Q: The target is a DUF732 domain-containing protein from Mycobacteriaceae, and the binder is an antibody Fv. Every structure and every outcome discussed here comes from a structure prediction model; none has been measured in an assay. Residues are numbered sequentially along each chain.
Target: MAHIGIRSKVSRHLRRLVSASILTASVFGAATAVQPPRAVAVPGPEIEYTYDVMVRRHYDFPGNDAIGYGFAICDKVSRGEPYASVMGDVKADVLPNDEFAANYLVSNAVGILCPAQIWQLRSSAAGYRPPAG
Starting design: VH: DVQLQESGPSLVKPSQTLSLTCSVTGDSSRYSIRSWIRKFPGNRLEYMGYVLSGERINYNPSLKSRISITRDTSKNQYYLDLNSVTTEDTATYYCANLSSGYWGQGTLVTVSA VL: DIVLTQSPATLSVTPGNSVSLSCRASQSIGLSLHWYQQKSHESPRLLIKYSDLRASGIPSRFRGRGRGTRFRLSINSVETEDFGMYFCQQGFSYPLTFGGGTKLEIK

This is the structural model for those sequences.
């Protein structure tokens, strides 16, 4: 198995060129397809997460380990740490005084690396107010 | 400071199992990805795989069922087992965290009758 | 598998001059290309992550650029400590793959 054990993300890159014209095709290999579509490699979840936080946002992580930090967030949420506590940790470790950046990191970590825990995060985020500042 | 150090035999006979240990200091996180990479004679590098937990493992398809990567969190160690080796498996083996960019010093393993 | 092709295989340079190393990917990998330096008898050292972000402690004379399928590593005013092998590595898709390397040597 060459995959990450929790691959469940939706590929947004189109590894297929087969279009909606399949509306009526019950025929295997459509007769007009002389050659099968070529497979295109797609990113795994930790690759997608790291791209968001390292490339799109340029965050600096302890020990330069964005993936390890993201899975640590996942563990905190799964153990029942509330959103406010996780946000506090992120602000202390990575993104001081930046409420929106901290939420981006936490949301991307949970949403991409451990989507099964999204409900716990959202439940504890209800009623959250940023510290006065 | 994070340090990774490979250990194991430097000579293995064909058809045997190559077994290596990576000892990690300065980073006891069970969330750090633990990888193995090897460098063949001629400077070709090959990603072999990683382990994060028993559920999150990734192996290079070129190694298929020959490879096993496991870890012992209590010892802060992780392991490579490569079955049924041939002389083509002669390489310098590295443990690394490819997320952080930290690599061990490497250990040369020669597969020879 | 994504194939990375590095060129040239060898680059001879006099210290103080500048060089540029090339890495080409067999498919688009966005910005997910990393550069490593490896000197004789040492482990690889991460220089550049995600095409253009210098790793911690890497001198500013190392600069990366590119996206998609074409990437370059530039070394301005090469110093004697810079000689060795340079590898690109794609982090876009498994299995992760490396280029064949460029040897930077003294002219």
């Amino acid at each position: 198995m060459a995959h990450i054990g929790i691959r469940s993300k939706v590929s947004r890159h189109l590894r297929r060129l087969v279009s909606a014209s399949i509306l009526t095709a019950s025929v295997f290999g459509a007769a007009t397809a002389v050659q099968p579509p070529r497979a295109v490699a797609v990113p795994g979840p930790e690759i997608e997460y790291t791209y968001d936080v390292m490339v799109r946002r340029h965050y600096d992580f302890p020990g330069n380990d964005a993936i390890g930090y993201g899975f640590a967030i996942c563990d905190k949420v799964s153990r029942g740490e509330p959103y406010a506590s996780v946000m506090g940790d992120v602000k202390a470790d990575v993104l001081p005084n930046d409420e929106f950046a901290a939420n981006y990191l936490v949301s991307n970590a949970v949403g991409i690396l451990c989507p099964a825990q999204i409900w716990q995060l959202r439940s504890s985020a209800a009623g959250y107010r940023p510290p006065a500042g | 400071d994070v340090q990774l150090q490979e250990s194991g035999p430097s000579l293995v006979k064909p058809s045997q199992t190559l077994s290596l240990t990576c000892s990690v200091t300065g980073d006891s996180s069970r969330y750090s990805i633990r990888s193995w990479i090897r460098k063949f004679p001629g400077n070709r590098l090959e990603y072999m795989g990683y382990v994060l937990s028993g559920e999150r493992i990734n192996y290079n398809p070129s190694l298929k069922s020959r490879i096993s990567i496991t870890r012992d969190t209590s010892k802060n160690q992780y392991y490579l087992d490569l079955n049924s080796v041939t002389t083509e498996d002669t390489a310098t083996y590295y443990c690394a965290n490819l997320s952080s960019g930290y690599w061990g010093q490497g250990t040369l393993v020669t597969v020879s009758a | 598998d994504i194939v990375l092709t590095q060129s040239p295989a060898t680059l001879s340079v006099t210290p103080g001059n500048s060089v540029s190393l090339s890495c080409r990917a067999s498919q688009s990998i966005g910005l997910s290309l990393h550069w490593y330096q490896q000197k004789s008898h040492e482990s690889p050292r991460l220089l550049i992550k995600y095409s253009d972000l210098r790793a911690s402690g890497i001198p500013s004379r190392f600069r990366g650029r590119g996206r998609g399928t074409r990437f370059r590593l530039s070394i301005n005013s090469v110093e004697t400590e810079d000689f060795g092998m340079y590898f690109c590595q794609q982090g876009f898709s498994y299995p992760l793959t490396f280029g064949g390397g460029t040897k930077l040597e003294i002219k």
The first candidate carries one substitution, VH S100A. In the starting design, Ser100 makes a hydrogen bond from its backbone to target Asn64 and lies against target Asp65. Explain what S100A does to the binding of the binder.

A: It is predicted to enhance binding, so S100A is carried forward. Ala100 keeps both of those contacts, which suggests that the serine hydroxyl isn't needed here. The pose also shifts: VH Tyr102 gains a hydrogen bond to the backbone of target Gly63, while VH Ser99 loses its contacts with Asp65 and Ile67.

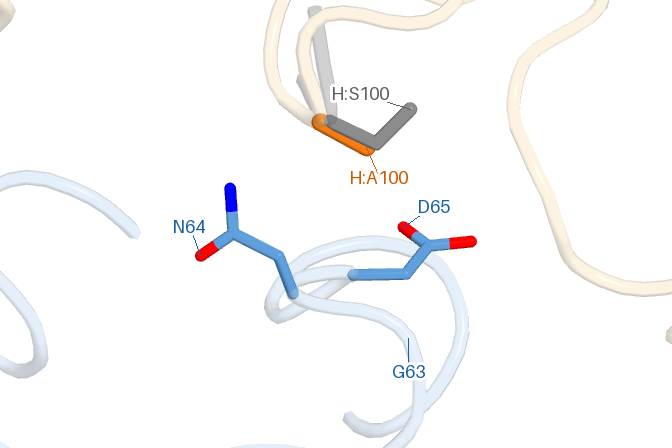
VH S100A with target residues Gly63, Asn64 and Asp65, the old binder laid onto the new pose; the old side chain is gray, the new one orange and the target blue. Throughout, dashed lines are the polar contacts of just the one model drawn; only those that persist from model to model count as bonds in the text.

Q: Next, VL Y94L. Tyr94 hydrogen-bonds to target Glu46 and rests on target Ile47. Does Y94L compromise binding relative to the best design so far?

A: Yes, severely, by the model's prediction, and the substitution is dropped. The model can't place this candidate with confidence, so there are no new contacts to read. A likely reason is that leucine offers neither the hydroxyl nor the aromatic ring that tyrosine brings to Glu46 and Ile47.

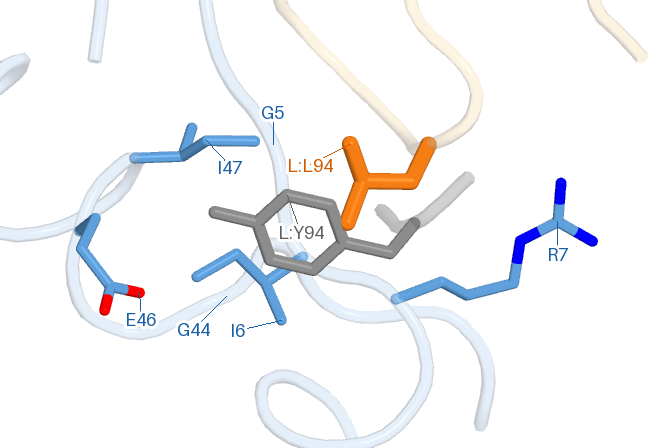
VL Y94L with target residues including Gly44, Glu46 and Ile47.

Q: Now VL Y50F, which removes only a hydroxyl. Tyr50 sits against target Met54 and Val55. Where does this candidate stand relative to the best design so far in terms of binding the target?

A: About level with it, as predicted, so Tyr50 stays. Phe50 lies against target Thr50, Tyr51 and Val55 in a slightly shifted pose, and VL Leu53 loses its contact with target His58. The ring probably does most of the work here, since binding holds up without the hydroxyl.

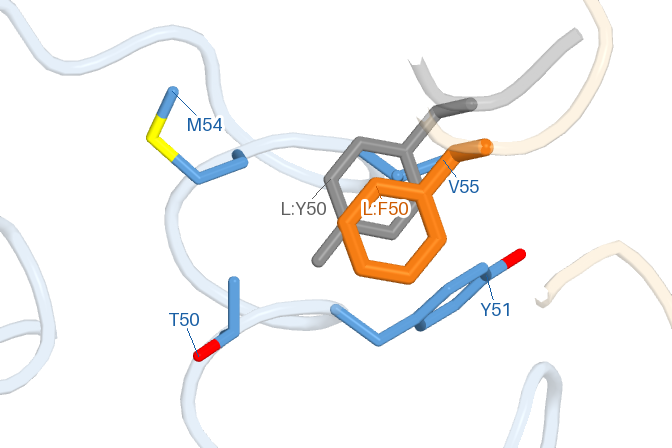
VL Y50F with target residues Thr50, Tyr51, Met54 and Val55.

Q: The next candidate combines VH L52I, VH S99N and VL A55E. Leu52 contacts target Phe71, Ser99 only grazes Asn64, Asp65 and Ile67, and Ala55 has no lasting contact. Is the combined effect on affinity positive, negative or null?

A: Positive, by prediction, and all three are carried forward. Ile52 still covers Phe71, Asn99 now rests on Ile67, and VL Glu55 hydrogen-bonds to Asn64, a bond that VL Lys49 gives up. Glu55 adds a polar partner that alanine could not, but the substitutions came together, so none can take the credit alone.

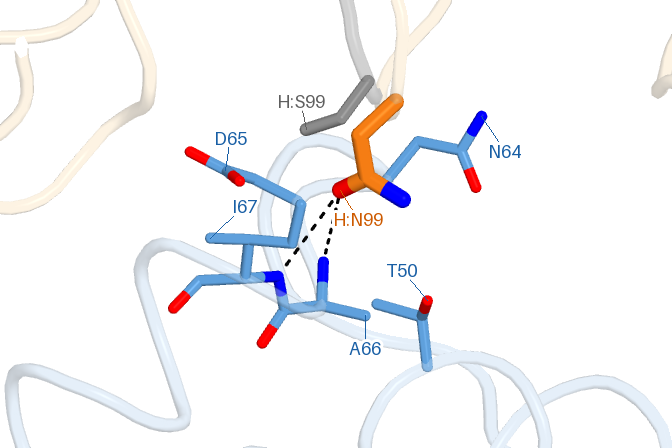
VH S99N with target residues Thr50, Asn64, Asp65, Ala66 and Ile67.

Q: On that new best design, VL F92W enlarges an aromatic side chain that touches target Pro43. Is it predicted to strengthen or weaken binding to the target?

A: Neither; predicted binding stays about the same, and Phe92 is kept. Trp92 reaches different residues, His3, Ile4 and Tyr51, and the backbone of VL Leu31 gains a hydrogen bond to Tyr51. The contacts don't explain why these additions bring no net benefit.

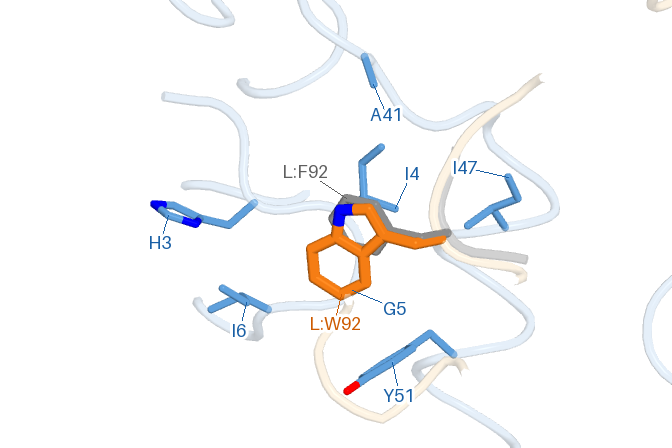
VL F92W with target residues including His3, Ile4, Ala41 and Tyr51.

Q: What about VH Y59R? Tyr59 has no lasting contact with the target. Explain what the substitution does to binding.

A: It leaves predicted binding about unchanged, and it isn't adopted. Arg59 finds no lasting contact either, which probably accounts for the flat result. The one difference is elsewhere: VL Ser93 loses its contact with target Ala41.

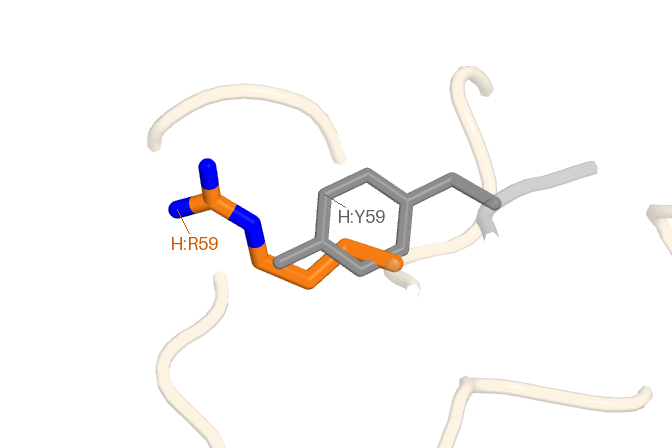
VH Y59R, with no target residue close enough to be drawn.

Q: Back to VL position 50, this time with Y50V. In the best design so far, Tyr50 hydrogen-bonds to target Thr50 and lies against Tyr51, Met54 and Val55. Does Y50V compromise binding?

A: Yes, it is predicted to compromise it badly, and Tyr50 stays. Val50 keeps only Val55. VL Lys49 picks up Met54, but VH Ile33 loses its contact with Ile67. Because phenylalanine held level here, the likelier cause is the lost ring, not the lost hydroxyl.

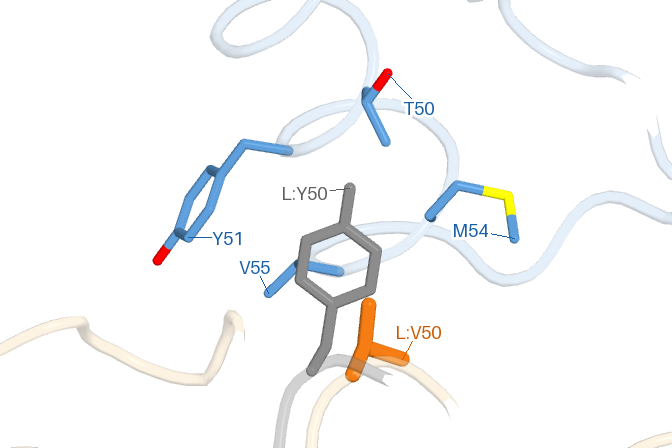
VL Y50V with target residues Thr50, Tyr51, Met54 and Val55.

Q: The next candidate has four substitutions: VH S29G, VH S53Y, VL L53P and VL F92Y. Neither VH serine has a lasting contact; VL Leu53 touches target His58, and Phe92 touches Pro43. Where does it stand relative to the best design so far?

A: Ahead of it, by prediction, and all four are carried forward. VH Tyr53 now lies against target Phe71 and Asp75 and hydrogen-bonds to Asp75, while VH Arg30 forms a salt bridge with Asp75. Pro53 has no lasting contact and Tyr92 only a faint one. Tyr53 offers a plausible reason, a ring and a hydroxyl where serine reached nothing, but the group was never separated.

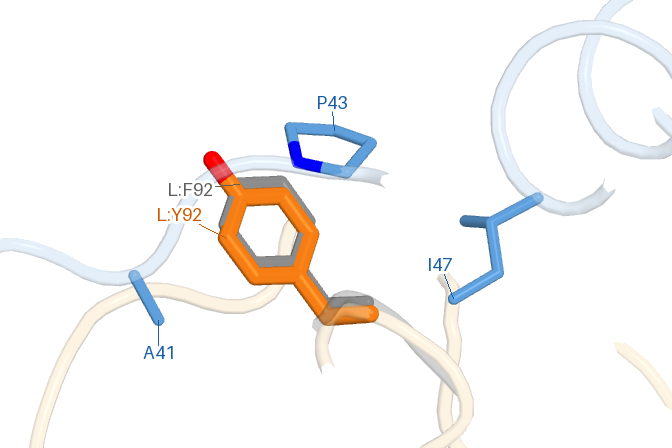
VL F92Y with target residues Ala41, Pro43 and Ile47.

Q: Another group of four: VH I52Y, VH N97K, VL S32I and VL Y94R. Ile52 covers target Phe71, Asn97 and Ser32 lie loosely near Asp65 and Tyr51, and Tyr94 hydrogen-bonds to Glu46 and rests on Glu46 and Ile47. Is the effect on affinity positive, negative or null?

A: Strongly negative, by prediction, so none is kept. Yet Tyr52 still covers Phe71, Lys97 forms a salt bridge with Asp65, Ile32 rests on Tyr51, and Arg94 forms a salt bridge with Glu46. Arg94 does lose the contact with Ile47, perhaps because it has no ring, but the blame can't be assigned within the group.

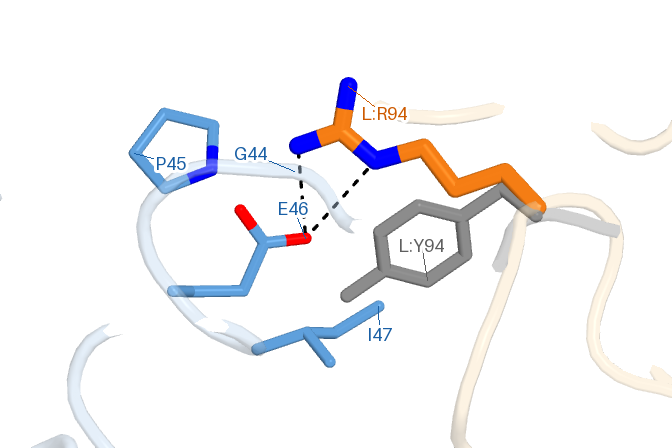
VL Y94R with target residues Gly44, Pro45, Glu46 and Ile47.

Q: VL Y94M tests that same tyrosine alone, with its contacts to Glu46 and Ile47 intact beforehand. Is it predicted to strengthen or weaken binding?

A: It is predicted to weaken it greatly, and Tyr94 remains. Met94 has only a slight contact with Ile47. VH Arg56 gains a salt bridge with Glu46 and VH Asn99 a hydrogen bond to Asp65, without rescuing the candidate. Like leucine, methionine lacks both ring and hydroxyl, the probable reason for the loss.

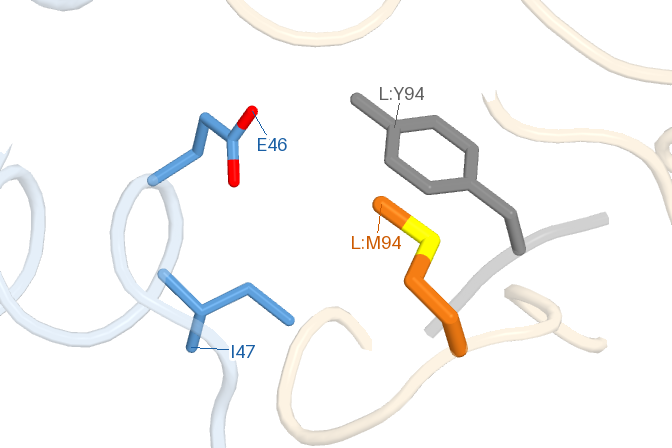
VL Y94M with target residues Glu46 and Ile47.

Q: Next come VH I52P, VL S32V and VL Y92V together. Ile52 covers Phe71, while Ser32 and Tyr92 make only marginal contacts, Ser32 with Tyr51 and Tyr92 with Ala41, Pro43 and Ile47. Explain what the combination does to binding.

A: It is predicted to impair binding, so the best design so far stands. Val32 gains contact with Tyr51, but Pro52 no longer covers Phe71 and Val92 has just a faint contact with Ile47. VH Arg56 also loses its hydrogen bond to the backbone of target Leu113. The uncovered Phe71 may contribute, though the group hides each substitution's share.

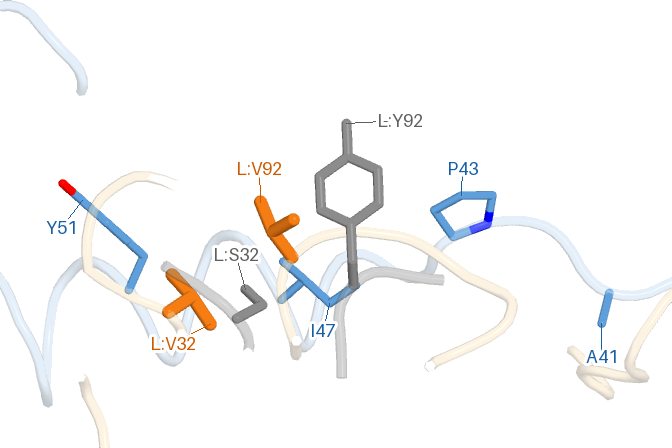
VL Y92V and S32V with target residues Ala41, Pro43, Ile47 and Tyr51.

Q: Now VH R30G, VL S32P and VL Y50R. Arg30 has its salt bridge with Asp75, Ser32 sits loosely by Tyr51, and Tyr50 lies against Met54 and Val55. Does this candidate compromise binding?

A: Yes, heavily, according to the prediction, and all three are dropped. The model finds no reliable placement, so the new contacts can't be read. Losing the Arg30 charge pair and putting a charged arginine by Met54 and Val55 could both hurt, but neither is isolated.

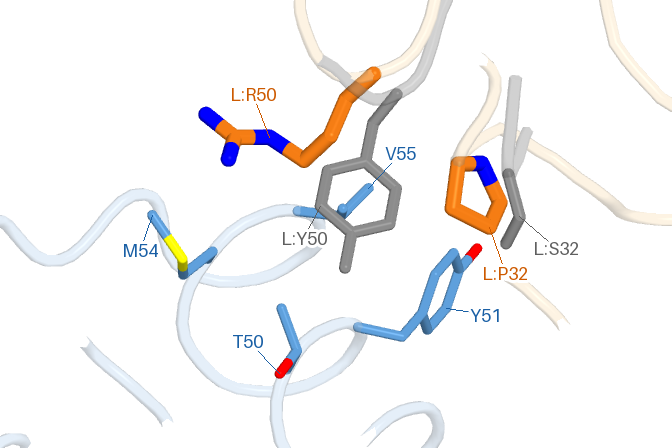
VL Y50R and S32P with target residues Thr50, Tyr51, Met54 and Val55.

Q: VL Y50R returns with VH I33V and VL L96I. Tyr50 still lies against Met54 and Val55, Ile33 contacts Ile67, and Leu96 is only marginally near Ile47. Where does this candidate stand?

A: Far behind the best design so far, by prediction, and nothing is carried forward. Again its placement is too uncertain to read contacts from. Arg50 replaces a ring with a charge beside nonpolar residues, a plausible cause, while the other two changes are small in size.

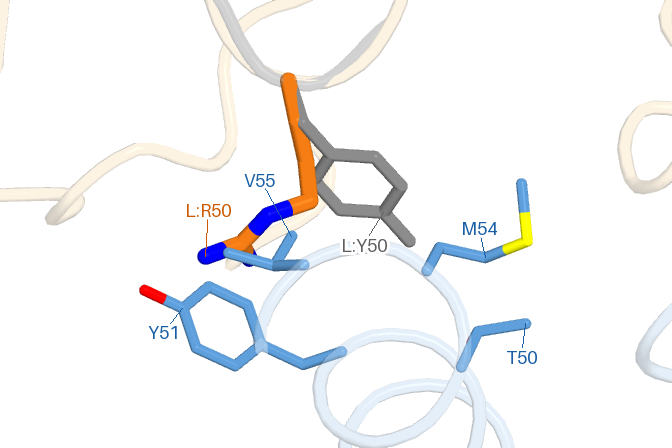
VL Y50R, laid onto the earlier design's pose, with target residues Thr50, Tyr51, Met54 and Val55.

Q: Last, VH Y31R, VH I33V and VH Y102F. Tyr31 lies against Gly68, Phe71, Ala72 and Asp75 and hydrogen-bonds to Asp75; Ile33 contacts Ile67; Tyr102 touches Gly63 and hydrogen-bonds to its backbone. Is the effect on affinity positive, negative or null?

A: Strongly negative, by prediction, and all three are rejected. Arg31 keeps Tyr31's neighbors and forms a salt bridge with Asp75, but sits near the like charge of target Arg79. Val33 still meets Ile67. Phe102 can't make the hydrogen bond to Gly63, and VL Tyr94 loses its contacts with Glu46. Any of these may matter; the group doesn't say which.

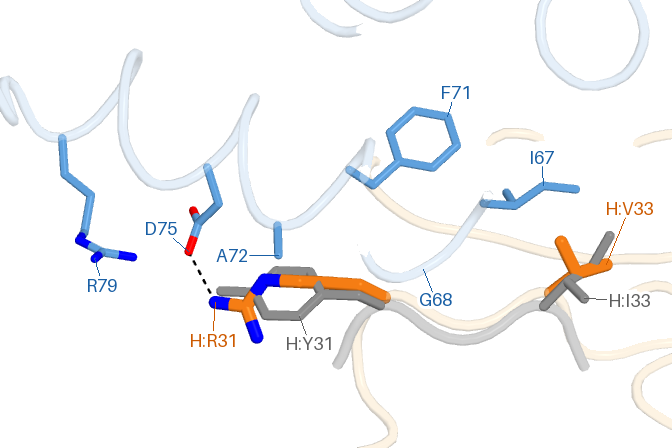
VH Y31R and I33V with target residues Ile67, Gly68, Phe71, Ala72, Asp75 and Arg79.

Q: Which design finishes as the overall best, and what does this target want from a binder?

A: The best is the candidate that added VH S29G and S53Y with VL L53P and F92Y, on top of VH S100A, L52I and S99N and VL A55E. It is predicted to bind far better than the starting design.
Final design: VH: DVQLQESGPSLVKPSQTLSLTCSVTGDSGRYSIRSWIRKFPGNRLEYMGYVIYGERINYNPSLKSRISITRDTSKNQYYLDLNSVTTEDTATYYCANLNAGYWGQGTLVTVSA VL: DIVLTQSPATLSVTPGNSVSLSCRASQSIGLSLHWYQQKSHESPRLLIKYSDPRESGIPSRFRGRGRGTRFRLSINSVETEDFGMYFCQQGYSYPLTFGGGTKLEIK

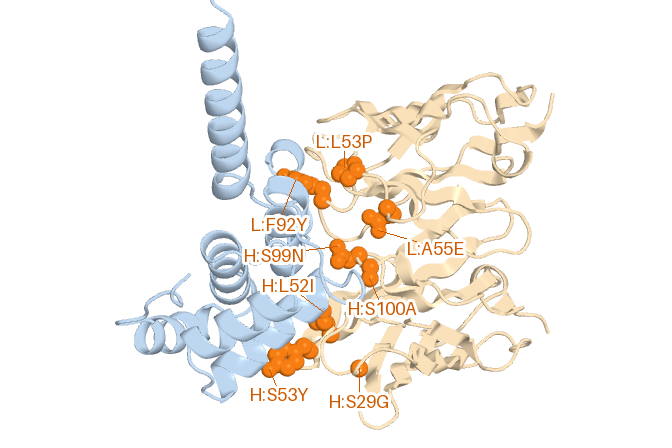
The whole final complex, target pale blue and binder pale orange, with side chains that differ from the start as orange spheres.

The predictions favor aromatic side chains at two VL positions above all. Position 94 wants tyrosine, facing Glu46 and Ile47: leucine and methionine each fail alone, and arginine fails within a group despite its salt bridge. Position 50 wants a ring against Met54 and Val55: phenylalanine matches tyrosine, valine fails alone, and arginine appears only in failing groups. VL position 92 is more forgiving of aromatic residues.

On VH, the predictions favor an aliphatic side chain at 52 over Phe71, with tyrosines at 31 and 53 and arginine at 30 around Asp75. Alanine suits position 100, and Tyr102 is worth keeping for Gly63. Apart from alanine, these VH preferences rest on grouped substitutions or on contacts alone, so they are tentative. Position 59 appears to matter little.

What to avoid is trading a well-placed ring for a flexible or charged side chain. The target's acidic residues do invite positive charge, but new salt bridges to Glu46, Asp65 or Asp75 did not rescue the candidates that gained them while losing key tyrosines.